Nanobody design against a DUF559 domain-containing protein from Actinomycetes

Target sequence: MALENEKYVLDLCDEVLGQPARRQHRFDGLLGDPSPKTGRQVKLPVDAYWPDLKLIVEFYERQHSESVKHFDKPDVMTVSGVHRGIQRAIYDQRRFDYAKEHGLTVIAIEMKEFTVVKKKIVPNDTSDIKIVKKHLAAFLK

Starting nanobody, numbered sequentially: QVQLVESGGGLVQAGGSLRLSCAASGSIFSINVVGWYRQAPGKQRELVAAIDGDDDKYYADSVKGRFTLSRDNAKNTVYLQMNSLKPEDTAVYYCNVLGRGGYWGQGTQVTVSS

Modelled complex:
């Protein structure tokens, strides 16, 4: 996982919005599926949360290189026997559903919207700020 | 603009079968996860089944063994084959691309009579 790309984009969001997010925030009612072994559910994090704005921003990275099946380590343990990529998509949708239920907005910003070389965003302040401002337009004063 | 349209709902007796279709206006299924949700009156919308571009599949426990997903890329369509239907399966069924927001179509009504 390329945390540098996420941090870069979310730092731009903080700058454009003029206030810092709560990063990796967990809501009490936003849960992953129960563990098949323990029955325990964990809270799902969102990448960035601005409480005063009722805004969540998620950074979507095309990381499905792990969609290559691990035949040497087959694992049917994912909740409901779900492949990792499907589980991620289910959780991504669950974040949107939770936000709608609680008067929050989710904006997803995708890494492919930026200039990417070797899985790393090449910073370009002028164009990158425009991308972020376009997504966040409803929240700018 | 890619749109998803649900069809294939109807009235069926318990134990019967229906096949739902989720048709896209463009070629989106090879890179997206498509899910079927259902919502009965007075209940929350729940995920029933999902399929990715590699034909990996998810089924909710309540439908495992009875519902089967398939995809026809040439027709830009995902199918949900529903067998051994129960009155508890009565709901409006929706398809959507998971993780792209809360936009939901009209859905297709499935009614299972006892």
């Amino acid at each position: 996982m390329a945390l540098e790309n996420e941090k870069y984009v979310l730092d731009l969001c903080d700058e454009v919005l003029g206030q810092p997010a709560r990063r990796q925030h967990r809501f009490d009612g936003l849960l992953g599926d129960p563990s098949p072994k323990t029955g325990r559910q964990v809270k799902l994090p969102v990448d960035a949360y601005w409480p005063d704005l009722k805004l969540i921003v998620e950074f979507y990275e095309r990381q499905h290189s792990e969609s290559v099946k691990h035949f040497d380590k087959p694992d049917v343990m994912t909740v409901s026997g779900v492949h990792r990529g499907i589980q991620r998509a289910i959780y991504d949708q669950r974040r949107f559903d939770y936000a709608k239920e609680h008067g929050l907005t989710v904006i997803a910003i995708e890494m492919k919207e930026f200039t990417v070389v070797k899985k790393k965003i090449v910073p370009n302040d002028t164009s990158d700020i425009k991308i972020v401002k376009k997504h966040l337009a409803a929240f700018l004063k | 603009q890619v749109q998803l349209v649900e069809s294939g709902g109807g009235l069926v007796q318990a134990g019967g079968s229906l096949r739902l279709s989720c048709a896209a206006s463009g070629s989106i299924f090879s890179i997206n996860v498509v899910g079927w949700y259902r919502q009965a009156p007075g209940k929350q919308r729940e995920l029933v089944a999902a399929i990715d571009g590699d034909d990996d599949k998810y089924y909710a426990d309540s439908v495992k063994g009875r519902f089967t997903l398939s995809r026809d890329n040439a027709k830009n369509t995902v199918y949900l084959q529903m067998n051994s239907l129960k009155p508890e399966d009565t709901a409006v069924y929706y398809c959507n691309v998971l993780g792209r927001g809360g936009y939901w179509g009209q859905g297709t009504q499935v009614t299972v009579s006892s």

All structures and binding effects here come from computation rather than measurement.

Round 1. Q: What happens with Y to R at nanobody position 58 and G to D at position 102? A: Expected binding stays about level, so neither is kept. Y58, in CDR2, rests against target V82 and I90; R58 meets I86 and I90, hydrogen-bonds to Q87 and forms a salt bridge with target D33. In CDR3, D102 pairs with target K100 but sits near the like-charged D97, so gains and costs may cancel.

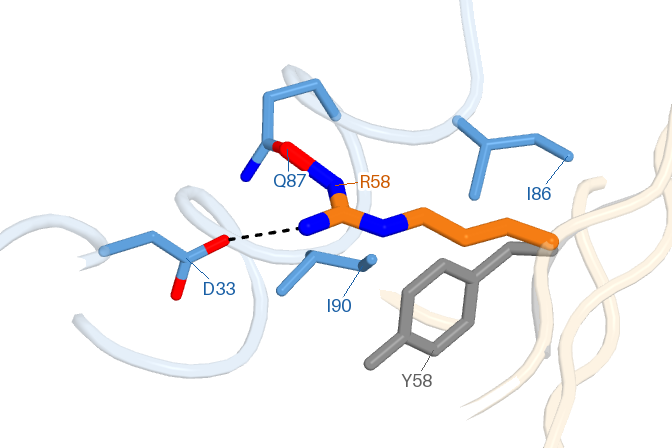
Y to R at position 58 near target D33, I86, Q87 and I90, with the old side chain gray (overlaid on the new pose), the new one orange and target residues blue. These views use one predicted model apiece and draw its polar contacts as dashes; some don't hold up in repeat predictions, and the text doesn't count them.

Round 2. Q: How does Y to V at position 58 fare? A: Predicted binding is much the same, and the parent sequence stays. Valine keeps target V82 and trades I90 for I86. The pose shifts: nanobody W104 gains contact with target Q93 and D97, while G101 loses its backbone hydrogen bond to Q93. An aromatic ring seems dispensable at 58.

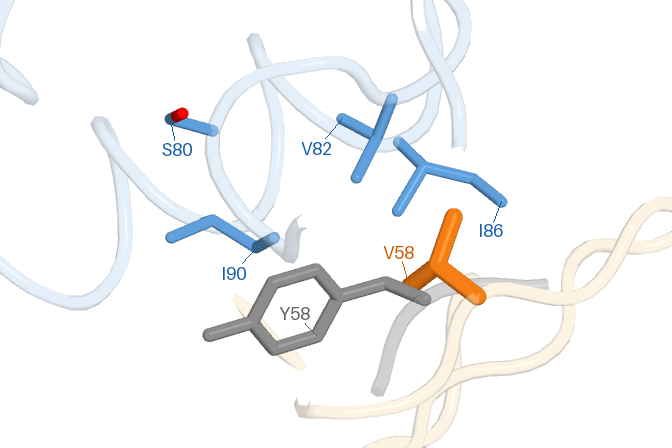
Y to V at position 58, with target S80, V82, I86 and I90.

Round 3. Q: What about V to H at position 97 with G to Y at position 101? A: The variant is expected to be a much weaker binder and is dropped. V97 only grazes target Q93, and H97 finds no lasting partner. Y101 exchanges glycine's backbone bond to Q93 for a hydrogen bond to target E110. The nanobody shifts, losing contact with target V82, H83 and A89. Neither substitution can be blamed alone.

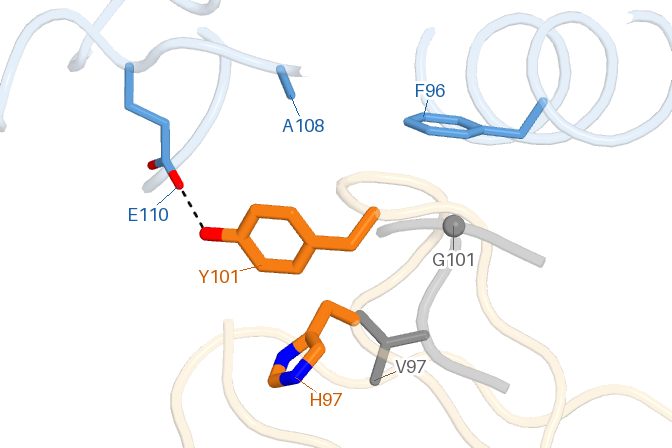
G to Y at position 101 and V to H at position 97, with target F96, A108 and E110.

Round 4. Q: What follows from K to Y at position 57 and G to H at position 99? A: A much weaker binder is expected, and both are discarded. K57 only brushes target I86, whereas the G99 backbone, in CDR3, hydrogen-bonds to target Y60 and Q93. The variant cannot be placed reliably; histidine may crowd that close approach.

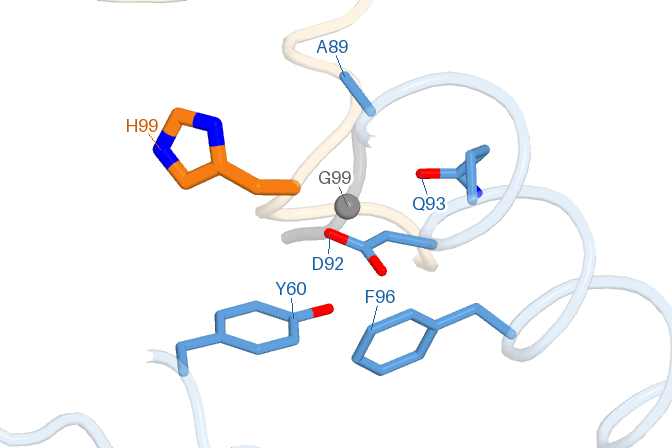
G to H at position 99, overlaid on the parent's pose, with target Y60, A89, D92, Q93 and F96.

Round 5. Q: What does L to E at position 98 do? A: It is expected to make a far weaker binder, so leucine stays. This CDR3 leucine nestles against A89, I90 and Q93 on a target helix. Glutamate yields no dependable complex, plausibly because burying a charge on this largely nonpolar patch is costly.

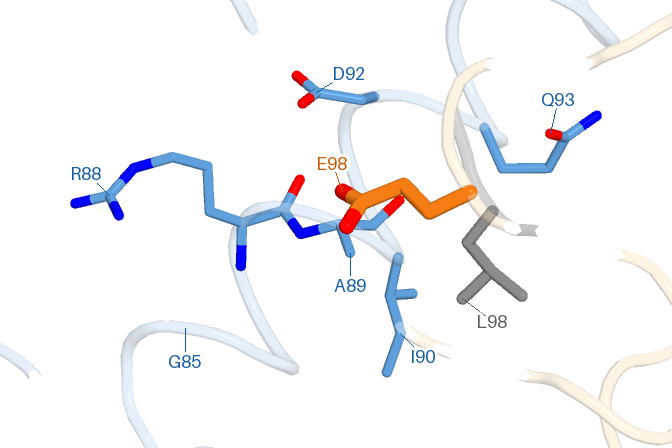
L to E at position 98, overlaid on the parent's pose, with target G85, R88, A89, I90, D92 and Q93.

Round 6. Q: How does K to W at position 57 compare? A: Expected binding hardly changes, and lysine remains. Both residues just skim target I86, although nanobody G101 loses its bond to Q93. This tolerance of a large ring points to position 99 as the likelier trouble in round 4.

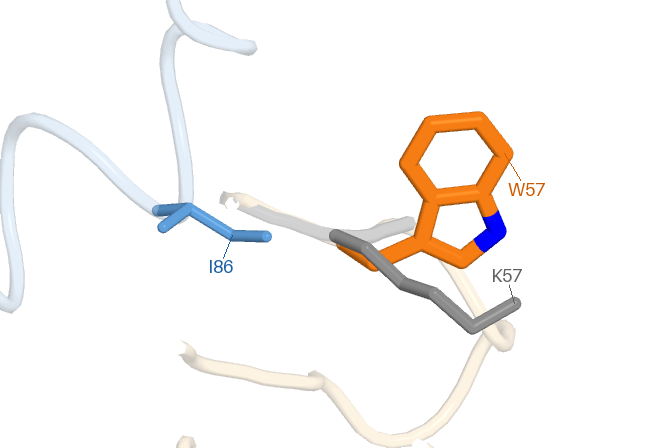
K to W at position 57, with target I86.

Round 7. Q: What comes of G to P at position 102? A: This design is expected to be a stronger binder and becomes the parent sequence. Glycine scarcely reaches target F96 and K100, while proline lies against both, and nanobody W104 now meets target Q93. The ring supplies nonpolar surface and may also steady CDR3.

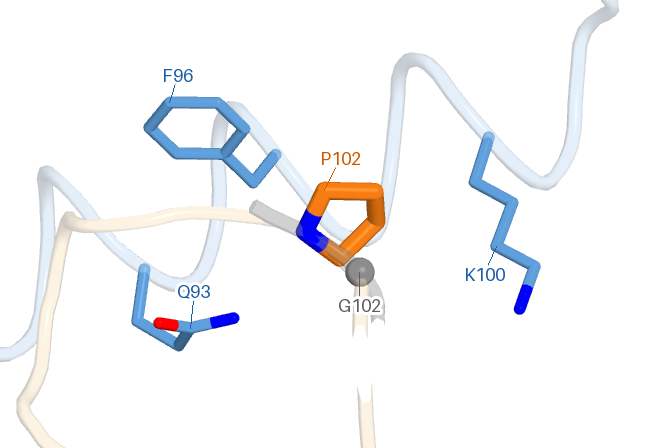
G to P at position 102, with target Q93, F96 and K100.

Round 8. Q: And G to P at position 99? A: The result is expected to be a much weaker binder and is set aside. Proline contacts target Y60, D92 and F96, and nanobody R100 gains a backbone bond to Q93, but glycine's bonds to Y60 and Q93 disappear. Proline lacks a backbone NH and restricts the loop, which may explain the loss.

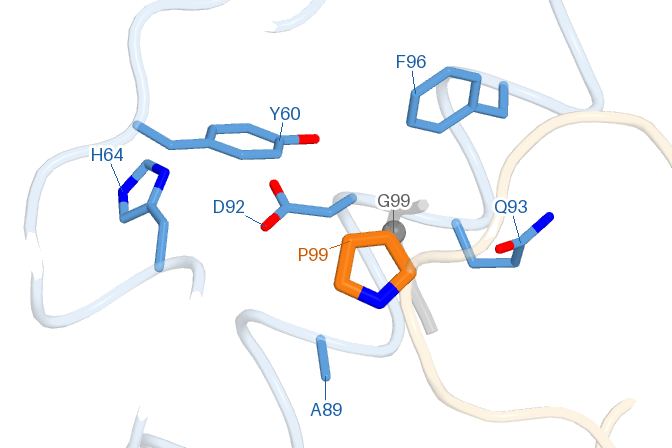
G to P at position 99, with target Y60, H64, A89, D92, Q93 and F96.

Round 9. Q: What is the effect of L to Y at position 98? A: Tyrosine is expected to give a far weaker binder, so the parent sequence stands. No credible arrangement replaces leucine's fit against target A89, I90 and Q93. Together with round 5, this suggests a site selective for both size and nonpolar character.

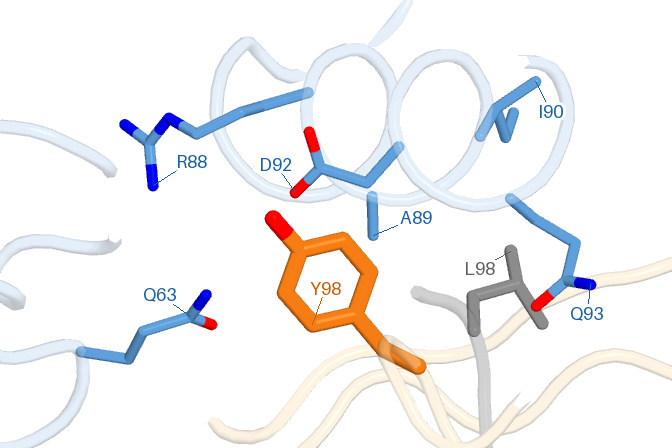
L to Y at position 98, overlaid on the parent's pose, with target Q63, R88, A89, I90, D92 and Q93.

Round 10. Q: How do V to R at position 33 and L to N at position 98 fare? A: Together they are expected to make a much weaker binder, and neither is retained. Nanobody V33, in CDR1, covers target I86 and A89, beside the patch under L98. The variant's placement is uncertain. Polar groups probably suit this surface poorly, though the two effects cannot be separated.

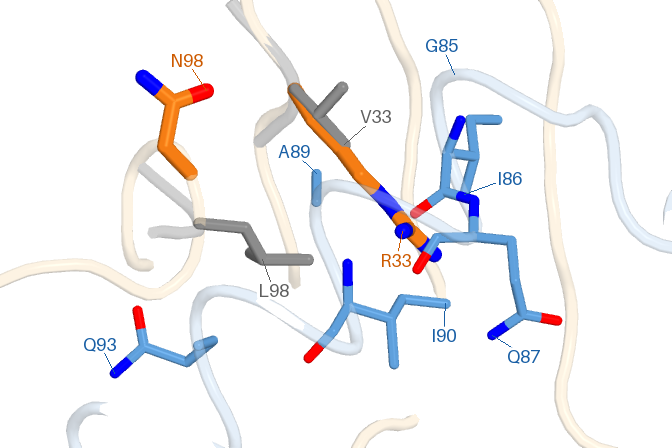
V to R at position 33 and L to N at position 98, overlaid on the parent's pose, with target G85, I86, Q87, A89, I90 and Q93.

Round 11. Q: What happens with P to E at position 102? A: A weaker binder is expected, so proline stays. Glutamate keeps target F96 but loses K100, despite their opposite charges, and nanobody W104 leaves target Q93. Shape seems to matter more here than charge.

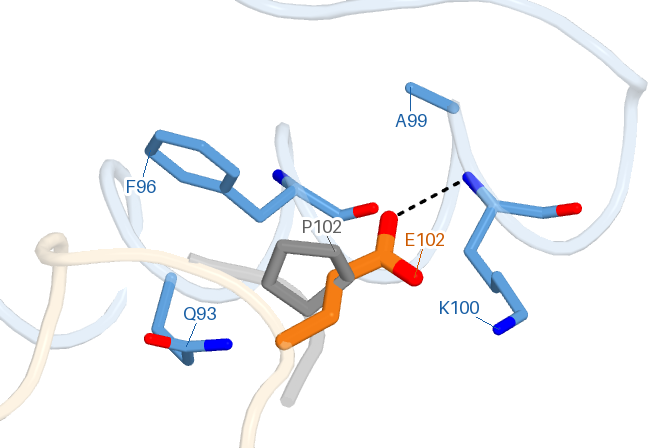
P to E at position 102, with target Q93, F96, A99 and K100.

Round 12. Q: What about G to S at position 53 with Y to Q at position 58? A: The pair is expected to give a stronger binder, and both enter the parent sequence. G53 has no regular partner, and S53 only grazes target S65. Q58 touches target V82, as tyrosine does. Farther away, nanobody W104 gains contact and a hydrogen bond with target D97. The local contacts do not explain the gain, and neither substitution is tested alone.

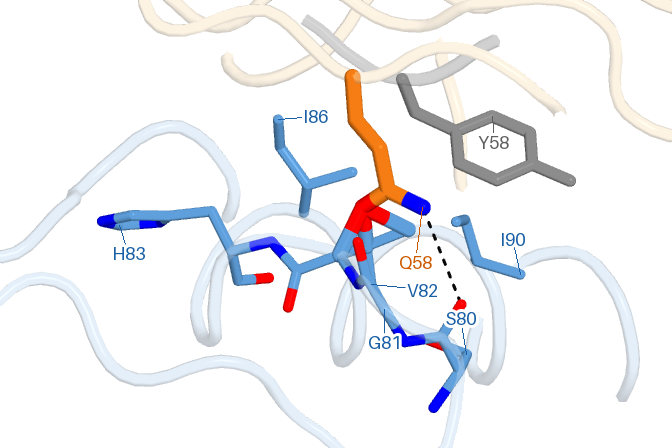
Y to Q at position 58, with target S80, G81, V82, H83, I86 and I90.

Round 13. Q: What does I to E at position 31 do? A: The variant is expected to be a stronger binder and is carried forward. In CDR1, isoleucine merely brushes target S65, whereas glutamate forms a salt bridge with target K112. That charge pairing probably accounts for the gain.

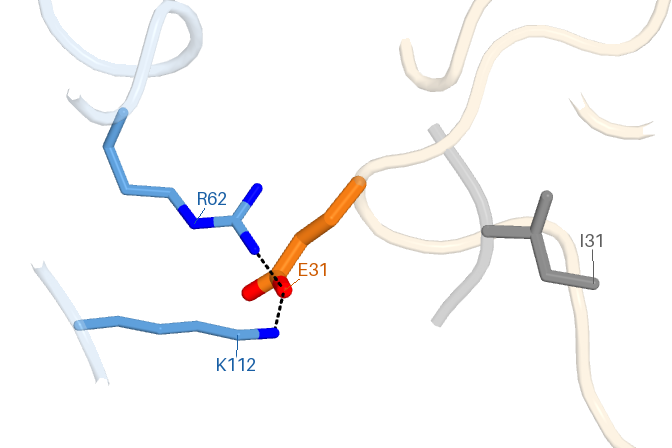
I to E at position 31, with the parent overlaid on the new pose, beside target R62 and K112.

Round 14. Q: How does G to N at position 101 fare? A: It is expected to produce a much weaker binder, so glycine remains. The backbone bond to target Q93 survives, but nanobody V33 loses target I86 and P102 loses target K100. As may also be true in round 3, a side chain here seems to disturb how the nanobody sits.

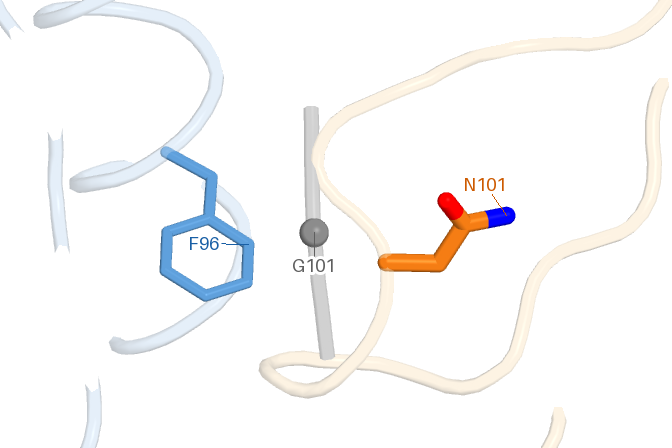
G to N at position 101, with target F96.

Round 15. Q: What follows from G to L at position 99? A: A far weaker binder is expected, and glycine is kept. With leucine, no trustworthy complex emerges. The histidine, proline and leucine variants all suggest that bonding to target Y60 and Q93 needs glycine's small size or flexibility.

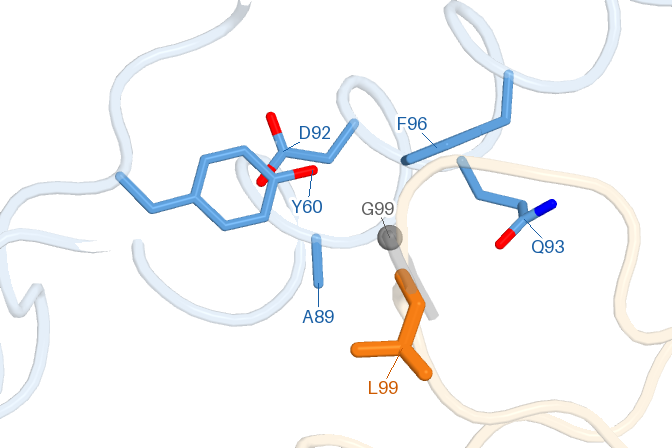
G to L at position 99, overlaid on the parent's pose, with target Y60, A89, D92, Q93 and F96.

The best design comes from round 13 and carries E31, S53, Q58 and P102. It is expected to be a much stronger binder than the starting nanobody, and its interface is modelled with confidence.

Final sequence: QVQLVESGGGLVQAGGSLRLSCAASGSIFSENVVGWYRQAPGKQRELVAAIDSDDDKQYADSVKGRFTLSRDNAKNTVYLQMNSLKPEDTAVYYCNVLGRGPYWGQGTQVTVSS

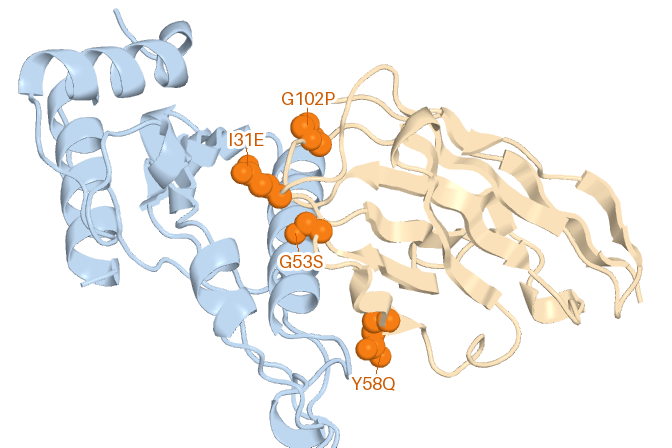
The final complex, with the target pale blue, the nanobody pale orange and side chains that differ from the start as orange spheres.

The predictions favor covering the target's helical patch of I86, A89 and I90 with modest nonpolar side chains, namely nanobody V33, L47 and L98, with D52 and Q58 also touching I86. They favor glycines at nanobody positions 99 and 101, whose backbones bond to target Q93 and, from 99, to Y60. Proline at 102 suits target F96 and K100, while framework W104 meets Q93 and D97. Nanobody E31 and R100 supply opposite charges for target K112 and E110, although R100 also lies near the like-charged R62. Positions 57 and 58 appear tolerant. The predictions argue against replacing either glycine, putting polar or bulky residues at 98, or trading P102 for glutamate.